Tuning a helical minibinder against a barstar-domain protein

The target is a Psychrobacter protein containing a barstar (barnase inhibitor) domain, and the sequence used may be just one domain of it. Its site combines aromatic and aliphatic side chains with acidic ones, spread over loops, strands and helices.

Target sequence: MNNYDYKIGKLNGILEAFQWVNSKTNYGYDFTIEILSGNDDLKKLATDHLKHLYPNATVHSKPIENWRDEFSKKLQEWLFEYIQIDIDPLNSHNKLQHINSGFTLFDIKSREHFINNFCDDLEDALGVVEVISVNIETDEWYEAYWHDFAFKGKNGAVFIHLGVSD

Starting binder, 77 residues: MRILRFLLPILEKALKKAEDGEKPDLAEKIRKAEEKIKEFLSNYNDSGGDFSPEANKEYQKLAREAFEIILEFYKSQ

This is the structural model for those sequences.
Amino acid sequence: MNNYDYKIGKLNGILEAFQWVNSKTNYGYDFTIEILSGNDDLKKLATDHLKHLYPNATVHSKPIENWRDEFSKKLQEWLFEYIQIDIDPLNSHNKLQHINSGFTLFDIKSREHFINNFCDDLEDALGVVEVISVNIETDEWYEAYWHDFAFKGKNGAVFIHLGVSD
Amino acid sequence: MRILRFLLPILEKALKKAEDGEKPDLAEKIRKAEEKIKEFLSNYNDSGGDFSPEANKEYQKLAREAFEIILEFYKSQ
């Protein structure tokens, strides 16, 4: 296993752990990092990745100039904030800290520190050069709600999916 | 359909709290989202199950709106 595959695998393993902890009986999260193979333009790599499973899809993308800010905000929302959705709105005393056990016990500084370290590790693994947001349109079922990103770096490219479905 | 059915009682609780907290703009967003979800779920039961592409897109729109509104409500507390 080369050093790049190992580093990406660790980051994917971290996302998989949050996927398991955050998921509910009635619906589940799907958080993944997948290596994109090839030397093509990042938009083409991401499009080909999605069209492998959804051949008739239309794939839109948009460049992200400050990826740290935009990606870290979405990662924080998916890992730590959307799971707050089960809070009891009438019981404000405990709503922010006791919705789920496990990762929901991180205070705000610990969550920020974790997200920053994740992004640092992603930068270290890839040597990030370009990031796009990606949005698939298809007549088939994809997810109920999602955010997709593609990253290109000196060492390779990855597709990062943050989503939830039944 | 489980996501929308699960989110509906959460939206109802959030609506009551937004109304009690005198946040009329947030309450209106929640009420509209709740009404759209109830209408969609009623029509789904009438259609017998499989989603058309149009129904899939409406489901996705409603789920996005619900997740975003509930997050807005959470941050307002």

The starting binder's first helix lay against target N26, Y27, I85 and D166. Its third helix ran from target D139 and W141, past A144 and Y145, to E81 and Y82. All structures and effects described here were computed, not measured. Each candidate carried several binder mutations and was compared with the parent, the best design up to that point.

Relative to the starting parent, F6N/I10T/N56M was predicted to bind better. Binder N56 had touched only target W141, whereas the longer, flexible methionine also lay along D139 and E140. T10 traded a nonpolar contact with target I85 for a hydrogen bond to its backbone, and N6 met target N26 and Y27 in place of Y27 and D86. Elsewhere, binder F51 reached target W141 and binder K75 paired with target E77. Fuller loop coverage and the new polar bonds may both have helped. This candidate became the parent.

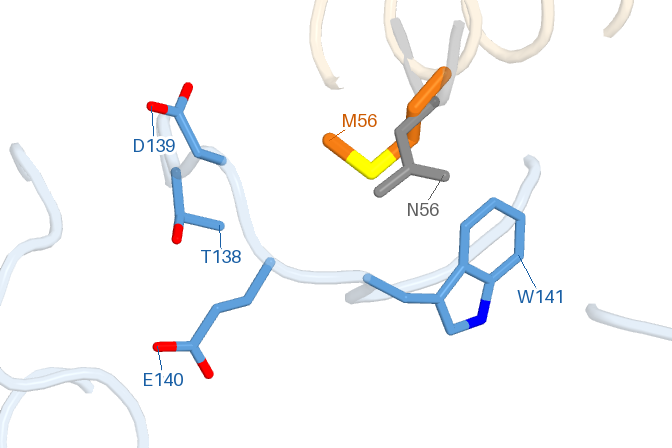
N56M beside target T138, D139, E140 and W141, with the old side chain gray, the new one orange and target residues blue. Throughout, dashed lines are the polar contacts of just the one model drawn; some don't hold up in repeat predictions, and the text doesn't count them.

After M1L/I3L/K13R/E68N, the binder was expected to bind about as before. L1 lost the backbone hydrogen bond to target D166, but L3 kept its own, along with contacts to target Y27 and V164. Position 13 moved its salt bridge from target D88 to D86, and position 68 still only grazed target Y145. Gains around binder T10 may have offset losses along the third helix. The parent stayed.

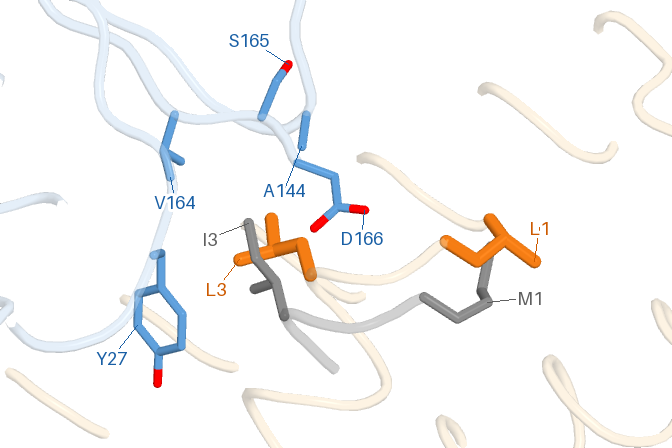
I3L and M1L with target Y27, V164, S165 and D166.

Predicted affinity following R2N/N6S/Q60E fell far below the parent's. No reliable complex emerged, so only the old contacts offer clues. Binder R2 and N6 had sat near target N26, while Q60 had hydrogen-bonded to the backbone of target E143 and rested against A144 and W146. Glutamate lacks glutamine's donor group and brings negative charge to an acidic loop, making Q60E a plausible, unproven cause.

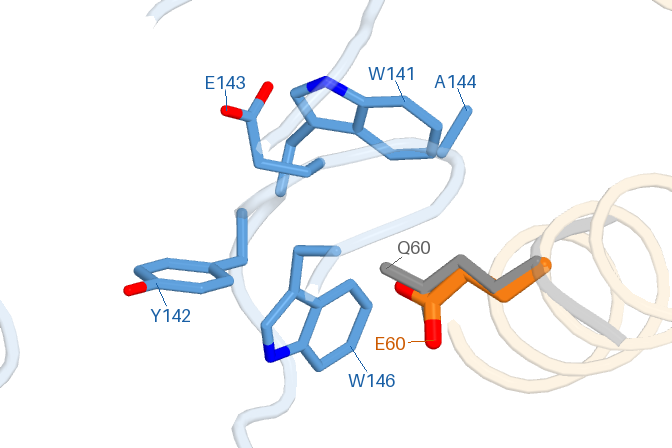
Q60E with target W141, Y142, E143, A144 and W146.

Against the parent, R2A/R64K/I70L was modelled as the better binder. A2 still touched target N26 and D166, and its hydrogen bond to D166, made through the backbone, needed no arginine. K64 lay against target Y145 and L70 against target I85, just as their predecessors had. The unchanged contacts did not explain the gain. All three mutations were carried forward.

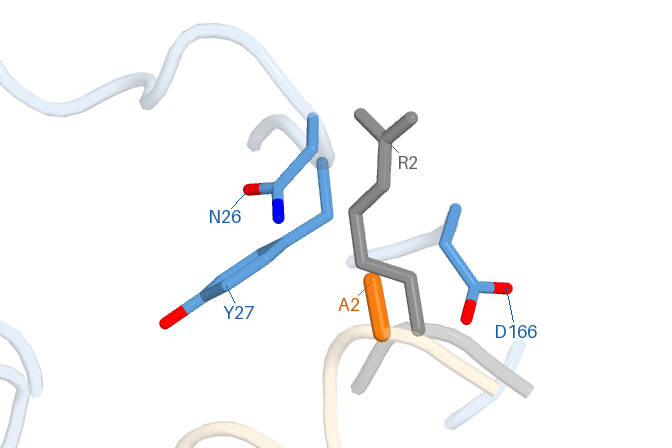
R2A with target N26, Y27 and D166.

With I3L/K13H/F67A/E68Q, the binder was predicted to bind more loosely. Binder F67 had spanned target Y82, I85, Y145 and V164, but alanine reached only the tyrosines. L3 kept target Y27 and the bond to D166 while losing V164 and S165, and binder K75 lost its salt bridge to target E77. Positions 13 and 68 stayed marginal. Removing a large ring from a hydrophobic patch seems the likeliest cost, and the parent was retained.

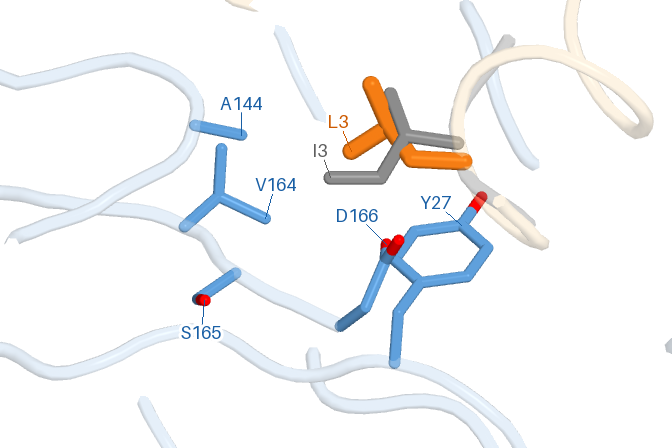
I3L with target Y27, A144, V164, S165 and D166.

Computed affinity dropped sharply with L7V/A63R/L71F/Y74S, and the binder could not be placed with confidence. In the parent, binder A63 had sat against target A144, L71 against E77, E81 and Y82, and Y74 against I85, while L7 hardly reached the target. Arginine or phenylalanine may have crowded a close fit, and serine would cover less of I85, but these possibilities could not be separated.

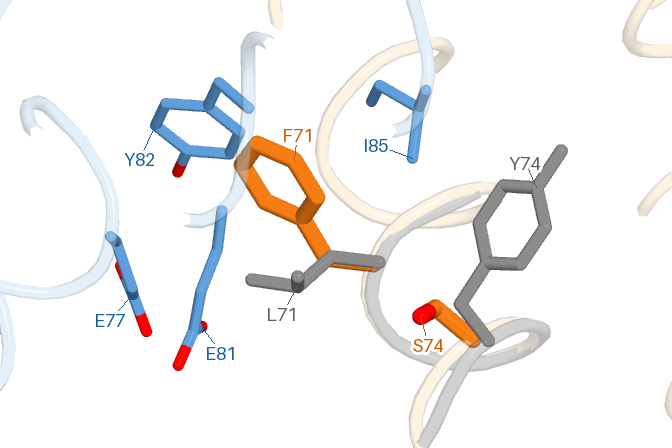
L71F and Y74S laid onto the parent's pose, with target E77, E81, Y82 and I85.

Compared with the parent, I3L/A63V/Y74R/K75R was expected to bind better. R74 kept the contact with target I85 and added a hydrogen bond to Q84. R75 formed salt bridges with both target E77 and E81, where lysine had reached only E77. Arginine's broad, charged tip suits neighbouring carboxylates, which may account for the gain. V63 stayed against target A144, although binder Y59 lost that contact, and L3 held target Y27, V164 and D166. Having now appeared in neutral, worse and better candidates, I3L seemed tolerated rather than decisive. This became the new parent.

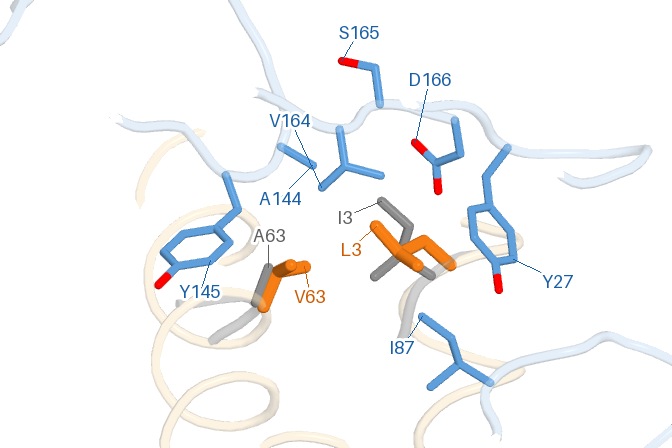
I3L and A63V with target Y27, A144, Y145, V164 and D166.

After K13R/D46A/P53V, predicted binding was essentially unchanged. R13 picked up a contact with target D88, position 46 remained without a steady partner, and V53 touched target D139 as proline had. These positions appeared peripheral, and the mutations were not kept.

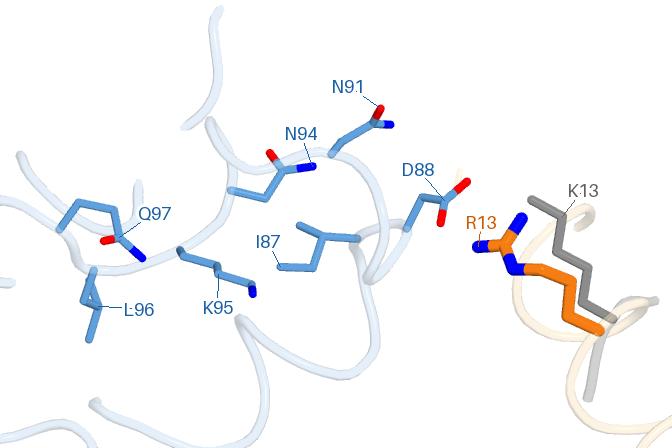
K13R with target I87, D88, N91 and N94.

Modelled affinity following L3N/P53K/R75H decreased relative to the parent, and the binder shifted. N3 gained a hydrogen bond to the backbone of target S165 but lost the hydrophobic contact with V164. K53 formed a salt bridge with target D139 as binder K57 lost its own. The shorter, mostly neutral H75 offered only a hydrogen bond to target E81, and binder Q60 and L70 left target W146 and I85, respectively. The new polar contacts apparently did not repay these losses, so the parent stood.

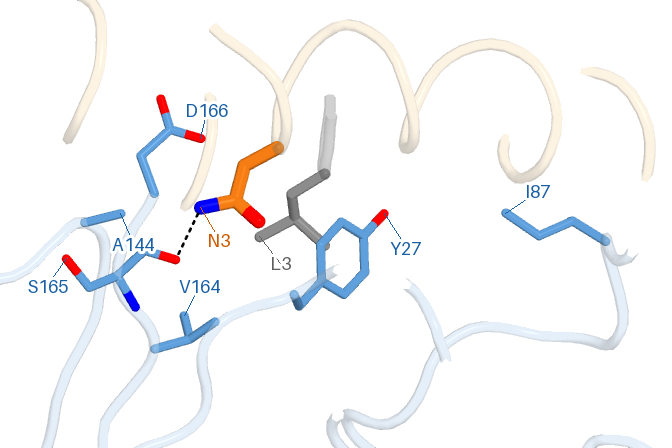
L3N with target Y27, V164, S165 and D166.

Relative to the parent, M1F/M56Y/K57Y was predicted to bind far worse. Y56 hydrogen-bonded to the backbone of target Y142 and E143 but no longer touched D139, and Y57 gave up the salt bridge to D139 without finding another partner. F1, like methionine, only brushed target D166, while binder L71 lost target Y82. Loosening the hold on D139 may have outweighed the added hydrogen bonds.

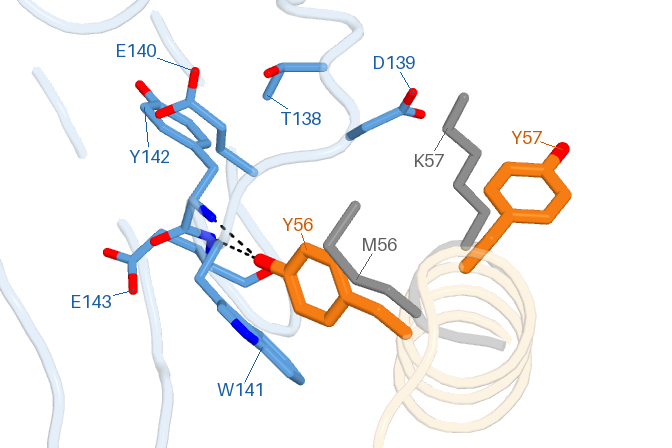
M56Y and K57Y with target D139, E140, W141, Y142 and E143.

After N6M/K64I/L71M, the binder was expected to bind much more loosely. Position 6 moved from target P89 to Y27 and D86, I64 still met target Y145, and M71 exchanged target E77 for I85 while keeping E81 and Y82. Isoleucine is less favorable in a helix than lysine and removes a positive charge near an acidic site, but the contacts gave no clear reason for so large a drop.

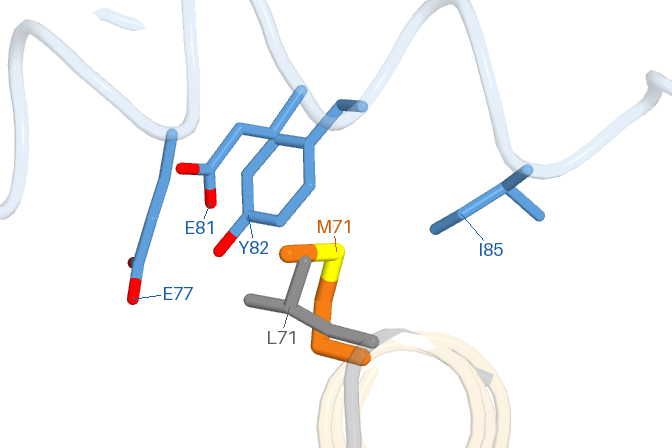
L71M with target E77, E81, Y82 and I85.

Predicted affinity with K13Q/A14N/V63Y/L70M was far lower than the parent's. Positions 13 and 14 had no steady contacts before or after. Y63 extended beyond target A144 to Y145 and V164, but the binder moved. M70 lost target I85 and only skimmed Q84, binder A2 lost its bond to target D166, and binder R74 switched its hydrogen bond from target Q84 to the I83 backbone. The tyrosine may have wedged the helix out of position, as arginine could have done earlier.

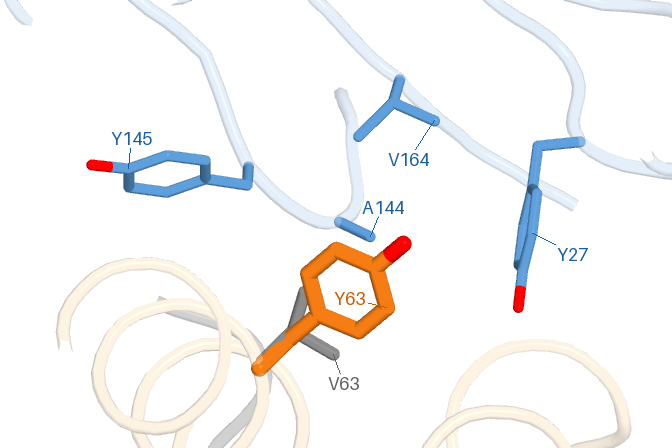
V63Y with target Y27, A144, Y145 and V164.

Set against the parent, N6Q/K57Y/Q60I/F67W was computed to bind far worse and yielded no dependable pose. Binder N6 had touched target P89. Tyrosine at 57 could not preserve the salt bridge to target D139, nor isoleucine at 60 the hydrogen bond to target E143. Tryptophan may also have been too big for the space among target Y82, Y145 and V164. Any of these could have contributed.

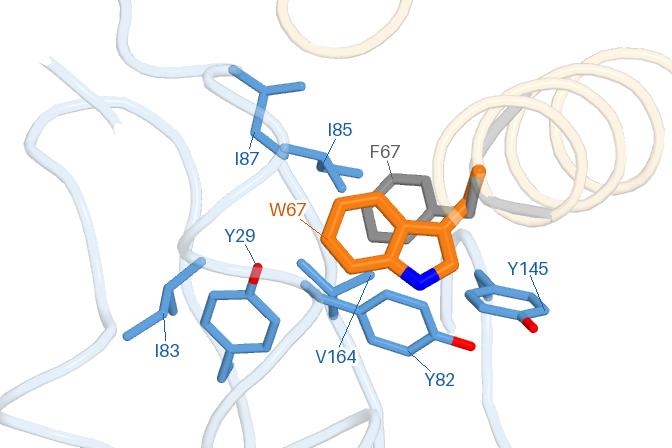
F67W laid onto the parent's pose, with target Y82, I85, Y145 and V164.

With F51H/Q60F/L71M, the binder was predicted to bind much more weakly. H51 lost target W141. F60 lay against target W141 and A144 but gave up W146 and the bond to the E143 backbone, and binder M56 withdrew from target D139 and E140. M71 again swapped target E77 for I85. Every replacement of Q60 had removed its side-chain donor and accompanied a large drop, suggesting that this hydrogen bond mattered.

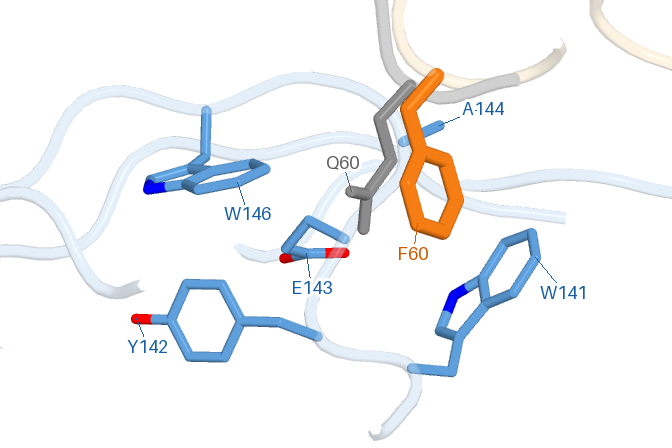
Q60F with target W141, E143, A144 and W146.

Expected affinity following Y59W/F67L/L71V fell steeply, and the binder shifted. W59 spread over target W141, E143 and A144 but lost the hydrogen bond that tyrosine's hydroxyl could make to D166. The smaller L67 no longer reached target V164, nor V71 target E77. Binder E68 gained a hydrogen bond to target Y145, but binder M56 left target W141 and L70 left I85. The original side chains probably fitted this surface more closely.

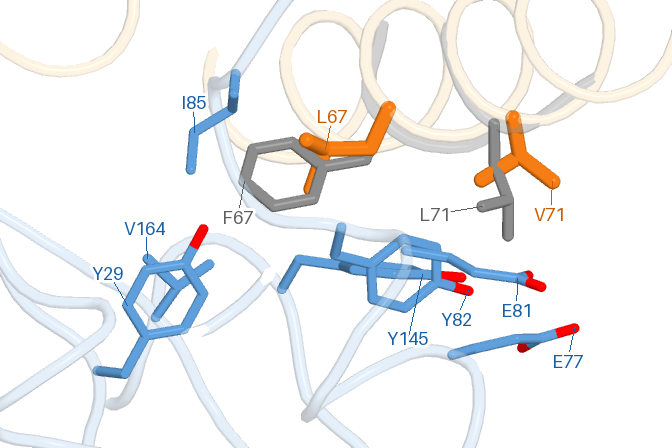
F67L and L71V with target E77, E81, Y82, Y145 and V164.

The best design overall was therefore the seventh candidate, combining F6N/I10T/N56M, R2A/R64K/I70L and I3L/A63V/Y74R/K75R. Its modelled interface was confident, and it was predicted to bind far better than the start.

Final binder: MALLRNLLPTLEKALKKAEDGEKPDLAEKIRKAEEKIKEFLSNYNDSGGDFSPEAMKEYQKLVKEAFEILLEFRRSQ

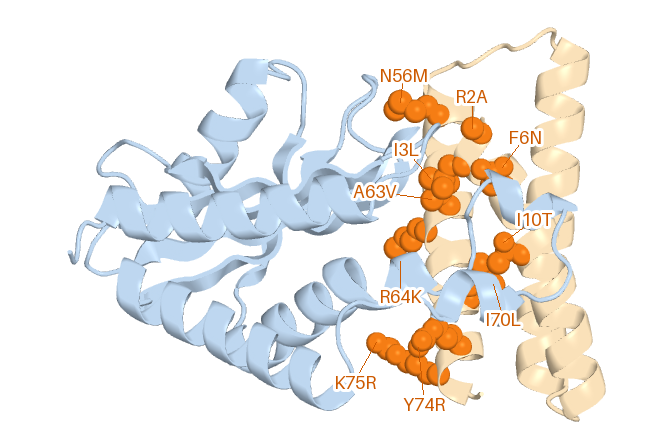
The final complex, with the target pale blue, the binder pale orange and side chains that differ from the start shown as orange spheres.

Although no mutation was tested alone, the predictions favor a closely fitted third helix. Its center wants phenylalanine at binder 67 against target Y82, Y145 and V164, leucines at 70 and 71 against target I85 and Y82, and a small residue at 63 over target A144. Around these, they favor binder F51 and M56 on target W141, Y59 bonding to target D166, and Q60 bonding to the target E143 backbone. Positive charges suit both ends, with binder K57 at target D139, R74 at Q84, and R75 at E77 and E81.

On the first helix, the predictions favor backbone bonds from binder 2 and 3 to target D166, an aliphatic side chain at 3, and the small, polar N6 and T10. Positions 13, 46 and 53 appear more forgiving. They argue against bulk at 63, resizing 67, replacing Q60 or L71, and giving up the positive charges at 57 and 75, even in exchange for new contacts.